# Side-chain swaps in a minibinder for a Holliday junction resolvase

Our target was a Holliday junction resolvase from the TACK group.

Target sequence: MPNTRYRKGYRFEVRVRKFLEGLGYKVFRSAGSKPLDLIAFSRDRIFFIECKVRVNRSTLKRSGSRIIELARGTNAKPLIAFRDENNKIRFYDPVENREYTIPYIRSIDKYI

Starting binder: DEELERLARRYGPKGARAYAVLVALLDGGKPDARESEEARRFFNEKPDFVEELLRRRRERRRRQ

Co-folded model of the target and the binder:
């Protein structure tokens, strides 16, 4: 019998994956989801994304140390994907401690 | 890194190319678009590959 918490986390991860693909990124899952759920990349950008279904302000403020460490010394940008009060996907930058808007990738760059 | 490259080669030529794509992305390079799509499919088919590579990379940094 599937765990309700596990199913909610997986569905959110799928939403985030589809959202990023809609922006033009190539996306894949990290096995085990620790500390990293998704990797999204284009020709010149790479994001390490942790998806958090349930998050409050203190959790966000304290989150990301693991994905920051994973990204250290690389070009990867660590981000936390969460959903806001209106169930919209948003991203938090734990290095700069602010929200981040992931840039749209033009269609031609997606296929070259 | 010999350890990481050796890991990639165990997965054959596709693994070696996927490793090169990931390294280029992590180092700020610009991988070829066809190789990038091939690597994305490979990463999805071999989910343990990326996890193991990242785990070994973290362990190497801790030993330094």
């Amino acid at each position: 019998m599937p765990n309700t918490r596990y199913r909610k986390g997986y569905r959110f991860e799928v939403r985030v994956r589809k959202f990023l693909e809609g922006l033009g990124y190539k996306v894949f899952r990290s096995a085990g989801s620790k500390p990293l759920d998704l990797i999204a990349f284009s020709r010149d950008r790479i994001f390490f994304i942790e998806c958090k279904v349930r998050v409050n302000r203190s959790t966000l403020k304290r989150s990301g140390s693991r994905i920051i460490e994973l990204a250290r010394g690389t070009n990867a940008k660590p981000l936390i994907a969460f959903r806001d009060e209106n169930n919209k996907i948003r991203f938090y930058d734990p290095v700069e401690n602010r929200e981040y808007t992931i840039p749209y990738i033009r269609s031609i760059d997606k296929y070259i | 890194d010999e350890e990481l490259e050796r890991l990639a080669r165990r997965y054959g030529p596709k693994g070696a190319r996927a490793y090169a794509v990931l390294v280029a992305l992590l180092d700020g390079g610009k991988p070829d678009a066809r190789e990038s799509e091939e690597a994305r499919r490979f990463f999805n088919e071999k989910p343990d590959f990326v996890e193991e590579l990242l785990r070994r990379r973290r362990e190497r940094r801790r030993r330094q």

All structures and binding effects here are model predictions, and experiments might show otherwise.

## Round 1: K30A/F43W/E51D

After the binder swaps K30A/F43W/E51D, predicted binding deteriorated sharply, and the complex could not be placed reliably. Binder F43 had rested against target F28 and E51 against target A31, while K30 only grazed the target. Tryptophan may have been too bulky, but with three simultaneous swaps we could not single it out.

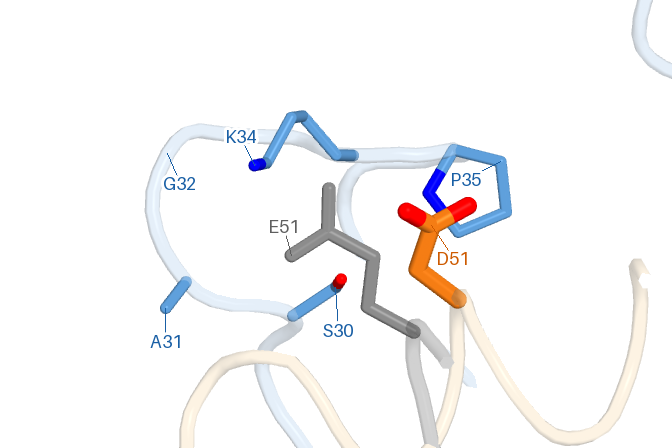
E51D near target A31 and G32, with the old side chain gray, the new one orange and target residues blue. Here and below, any dashes link polar atoms that lie close in one sampled model; only those that persist from model to model count as bonds in the text.

## Round 2: L26G/G29K/F43I

Against the running best, still the starting design, L26G/G29K/F43I was predicted to be far weaker, with no dependable pose. Binder L26 had nestled against target F48 and T74, its backbone hydrogen-bonded to that of target N75. Glycine removed that side chain and loosens helices, while isoleucine took away the ring beside target F28.

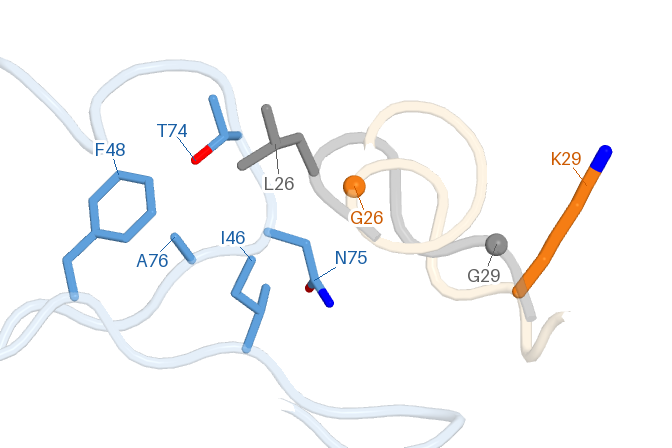
L26G/G29K laid onto the earlier pose, with target F48, T74 and N75.

## Round 3: L25M/E37Y/D48Y

The L25M/E37Y/D48Y variant was expected to bind much worse, and its placement was uncertain. Binder L25 had sat against target F41 and I46, whereas E37 and D48 had been peripheral. Methionine kept the hydrophobic character, so its different shape or the two bulky tyrosines may have mattered.

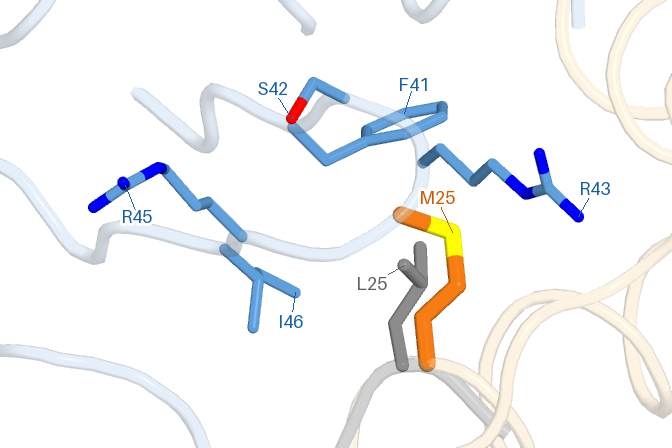
L25M beside target F41 and I46.

## Round 4: L25W/P31E/E51Y

Modelled binding fell steeply after L25W/P31E/E51Y, leaving no trustworthy complex. Large rings replaced the binder side chains facing target F41, I46 and A31, and the binder loop near target R43 lost its rigid proline. Crowding and added flexibility were both plausible causes.

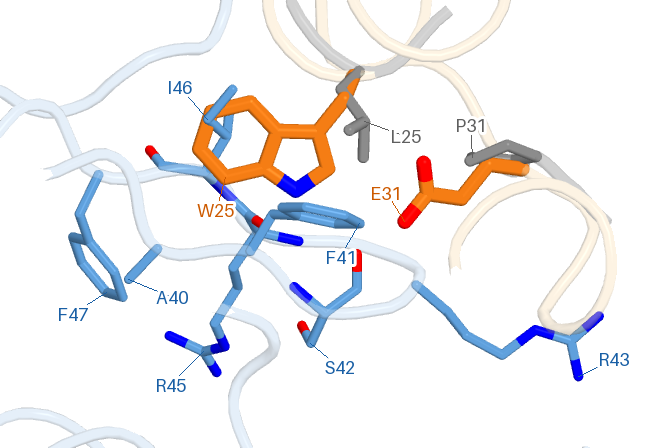
L25W/P31E overlaid on the earlier pose, with target F41, R43 and I46.

## Round 5: L26R/P31Q/R57K

Compared with the running best, L26R/P31Q/R57K was far weaker in prediction and found no convincing orientation. Binder P31 and R57 had made only marginal contact. Arginine at 26, however, put a charge where leucine had met target F48, probably a poor trade on a nonpolar surface.

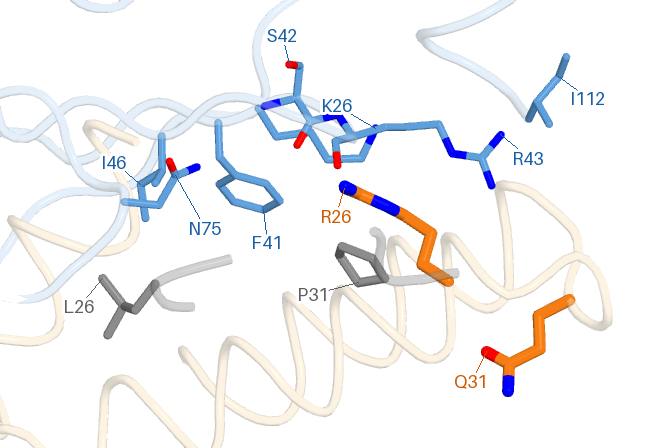
L26R/P31Q laid onto the earlier pose, with target R43, I46 and N75.

## Round 6: L26T/S36Q/L54I

The L26T/S36Q/L54I variant was predicted to bind far worse, without a reliable pose. Binder S36 had lain against target K26 and F41, and L54 had skimmed the surface around target F48. Threonine and isoleucine branch close to the backbone, so they may have suited these helical positions less well than leucine.

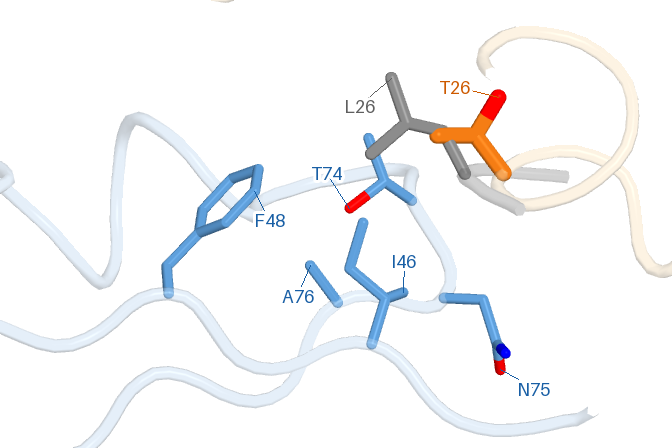
L26T superimposed on the earlier pose, with target F48, T74 and N75.

## Round 7: L25V/K30E/V50A

Computed binding dropped heavily after L25V/K30E/V50A, and the arrangement became uncertain. Binder L25 and V50, which had covered target F41, I46 and F28, both shrank, while position 30 turned negative near target D44. Lost hydrophobic contact and repulsion could each have contributed. The starting design remained the running best.

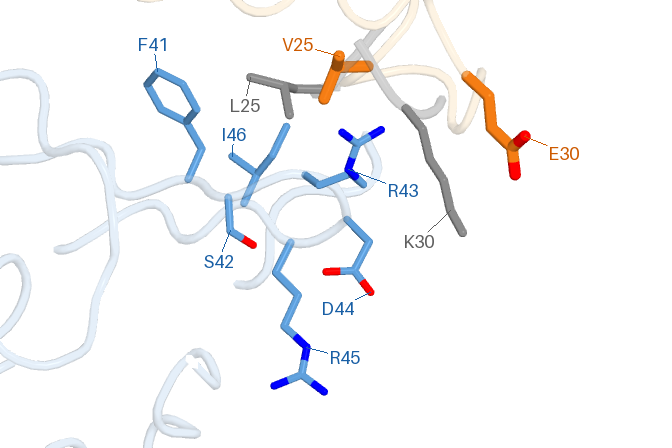
L25V/K30E with target F41, R43, D44 and I46.

## Round 8: D27T/K30R/A33E

Against the running best, D27T/K30R/A33E was predicted to be stronger. Where lysine had only brushed the target, binder R30 formed a salt bridge with target D44, despite the like charge of target R43 nearby. Binder E33 paired with target K26, which alanine had scarcely reached, and the unchanged E37 joined it. Binder position 27 stayed marginal, near target N75.

Better charge pairing probably explained the gain, though no swap was isolated. All three were carried forward.

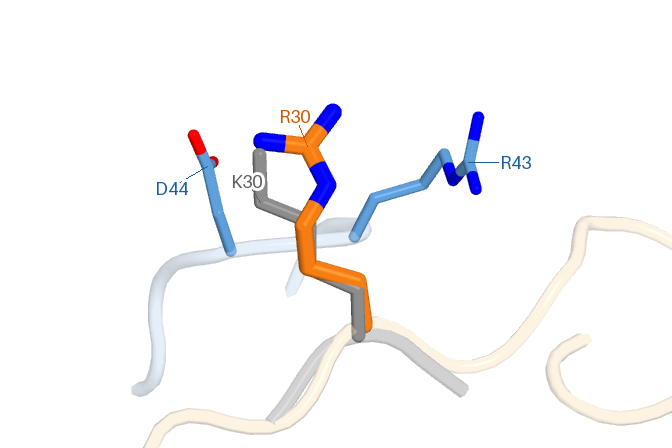
K30R beside target R43 and D44.

## Round 9: G28E/S36V/F43G

The G28E/S36V/F43G variant was expected to bind much worse than the new running best, with no credible pose. Binder F43 lost the whole side chain that had met target F28, a likely cost. The binder also gained a branched valine by target K26 and gave up a loop glycine near target N75.

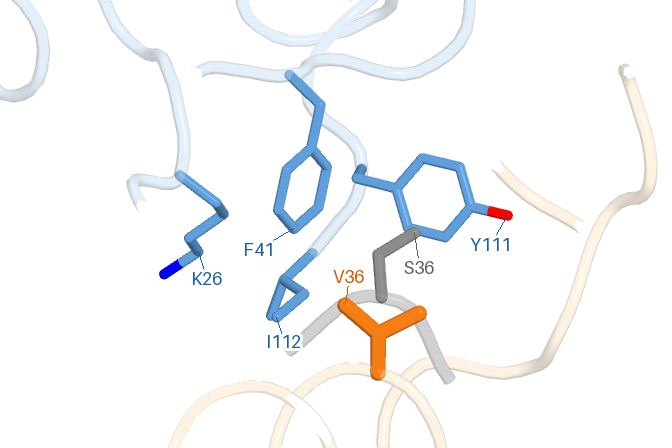
S36V near target K26 and F41.

## Round 10: L25I/P31A/D48G

Predicted binding deteriorated greatly after L25I/P31A/D48G, although this complex kept a defined pose. Binder I25 still met target F41 and I46, and position 48 remained peripheral. But A31 lacked the backbone hydrogen bond that P31 had made to target R43, and binder R30 lost its salt bridge to target D44.

Proline may have held this loop in shape. Added contacts from binder R40 and R58 evidently did not compensate.

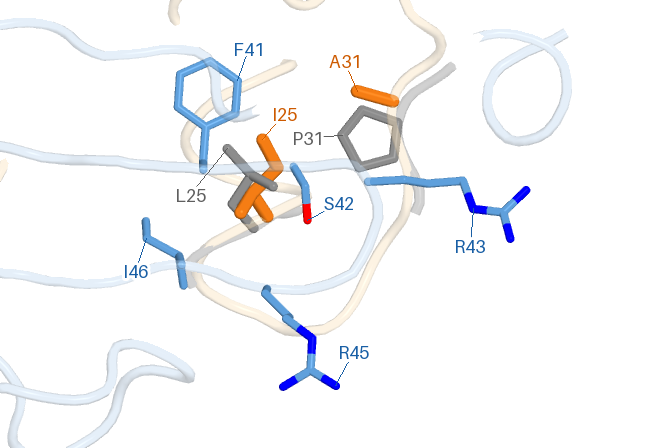
L25I/P31A with target F41, R43 and I46.

## Round 11: E37D/E51H/L54Y

Relative to the running best, E37D/E51H/L54Y was modelled as weaker. Binder D37 still touched target K26 but lost the salt bridge, perhaps through its shorter reach. Binder H51 shifted from target A31 and K34 to G32 and S33. Binder Y54 kept leucine's contact with target L70 and added L36, I39 and F48, so a broader footprint did not guarantee a better design.

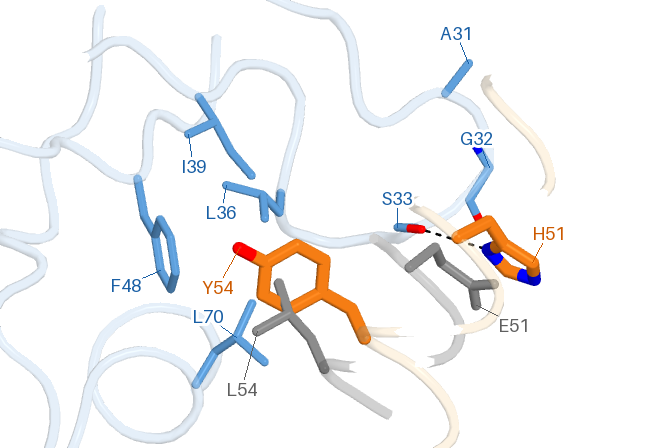
L54Y/E51H with target G32, S33, L36, I39, F48 and L70.

## Round 12: L22K/R30F/D48Y

The L22K/R30F/D48Y variant was predicted to bind far worse and could not be positioned with confidence. Phenylalanine could not replace binder R30's salt bridge to target D44. Binder L22 and D48 had hardly contacted the target, though a lysine near hydrophobic target I46 may have added a penalty.

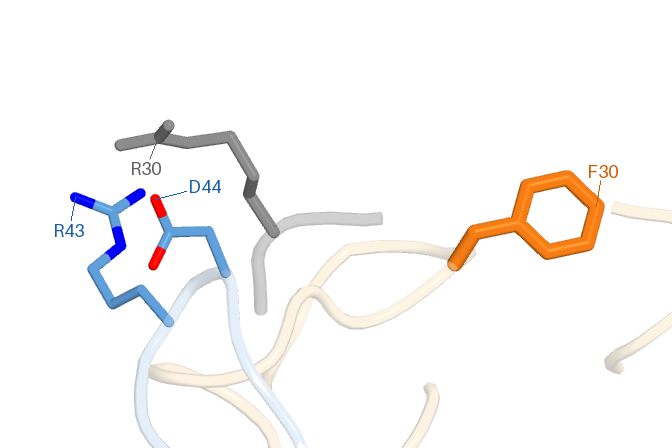
R30F laid onto the earlier pose, with target R43 and D44.

## Round 13: G28Q/R30N/F43I

After G28Q/R30N/F43I, computed binding declined steeply and no clear pose emerged. Binder position 30 lost the length and charge that had served target D44, position 43 lost its ring against target F28, and the loop lost a glycine. Any of these could have been responsible.

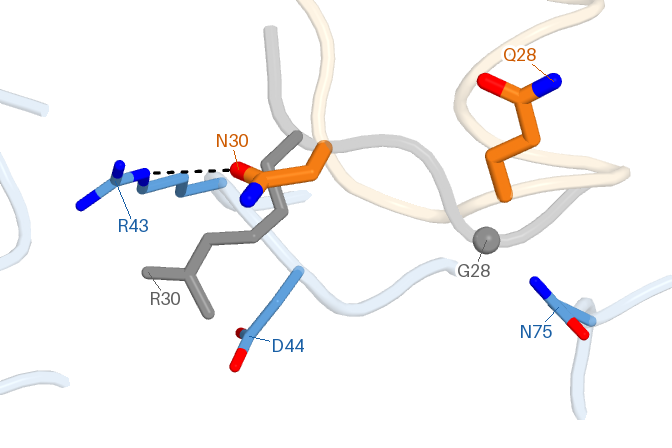
R30N/G28Q with target R43, D44 and N75.

## Round 14: L25G/R30E/P31K

Set against the running best, L25G/R30E/P31K was far weaker in prediction, its placement unresolved. The binder lost its leucine against target F41 and I46, reversed the charge facing target D44, and put lysine where proline had hydrogen-bonded through its backbone to target R43. Neighbouring anchors were probably disturbed together.

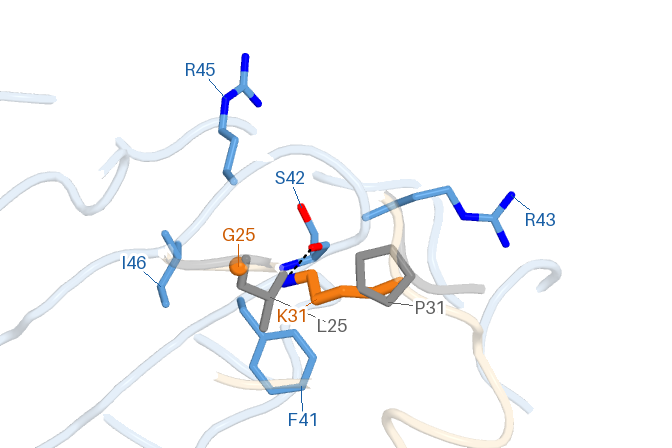
L25G/P31K with target F41, R43 and I46.

## Round 15: E2A/S36L/E51D

The E2A/S36L/E51D variant was predicted to bind better. In the running best, binder S36 had leaned only on target K26; leucine also reached F41, S42 and R43, plausibly filling spare room. Binder D51 traded contact with target A31 and K34 for a hydrogen bond to the target's G32 backbone. Position 2 had no lasting contact either way.

Elsewhere, binder L26 reached target I46 and R30 hydrogen-bonded to the target's I112 backbone, while R61 lost its hydrogen bond to target R72. E51D had also appeared in round 1, a reminder that a combination's fate does not judge each member. All three swaps were kept.

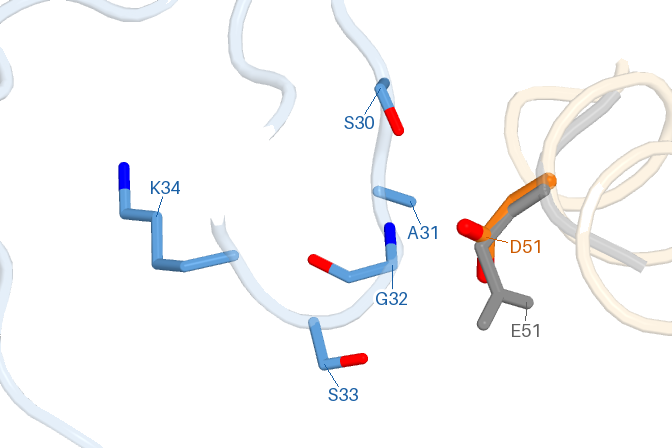
E51D near target A31, G32 and K34.

## Round 16: T27D/E37D/V50S

Modelled binding deteriorated after T27D/E37D/V50S. Binder D27 lost its faint contact with target N75, D37 touched target K26 without a salt bridge, and S50 offered target F28 a polar group in place of valine. Binder L26, F43 and L54 each lost a hydrophobic contact, which may have outweighed new hydrogen bonds from binder N44 to target R17 and V27.

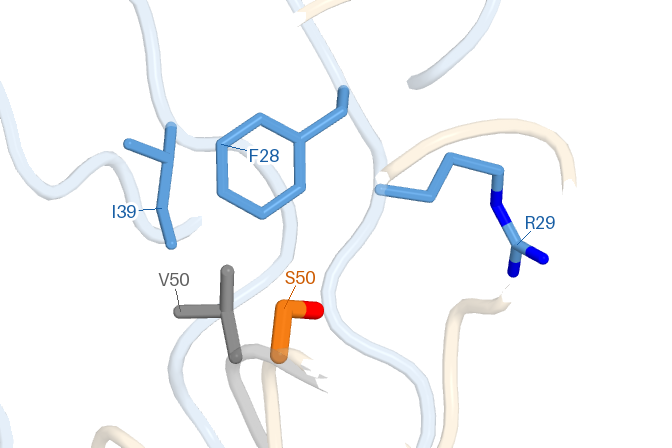
V50S beside target F28, R29 and I39.

## Round 17: T27D/E37D/R40A

Against the running best, T27D/E37D/R40A was predicted to be weaker. Binder D27 again drifted from target N75, but this time D37 kept the salt bridge to target K26, so short reach was not a general explanation. Binder A40 still met target K26 and F41, as arginine had.

The cost may have been indirect: binder R30 lost its bridge to target D44, L26 left target I46, and L36 left target K26.

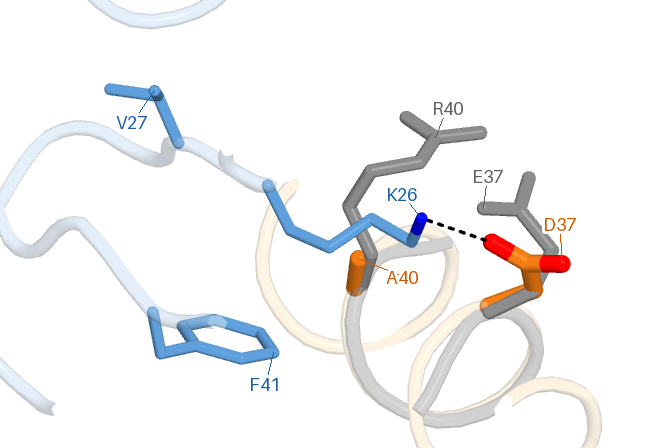
R40A/E37D with target K26, V27 and F41.

## The overall best design

The best design came from round 15 and carried E2A/D27T/K30R/A33E/S36L/E51D. Its interface was modelled with confidence, and it was predicted to bind far better than the start.

Final binder: DAELERLARRYGPKGARAYAVLVALLTGGRPDERELEEARRFFNEKPDFVDELLRRRRERRRRQ

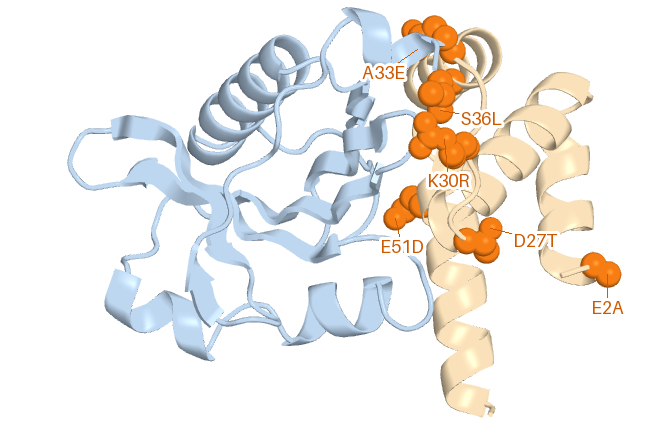
The whole final complex, with the target pale blue, the binder pale orange and the side chains that differ from the start as orange spheres.

## What this target wants

The predictions favored hydrophobic cover for the target's strands: binder L25 and L26 over target F41, I46 and F48, binder L36 against target F41, binder F43 and V50 against target F28, and binder L54 against target F48 and L70.

Around that core, they favored matched polar partners. Binder R30 paired with target D44, and binder E33 and E37 with target K26. Binder P31 and D51 hydrogen-bonded to target R43 and G32, while binder R57 and R61 engaged the target around E69 to R72.

They argued against replacing binder L25, L26, P31 or F43, against neutral or acidic residues at 30, and against shortening E37. Every variant with such a change fared worse, although each carried other swaps too, so these preferences remained inferences from combinations.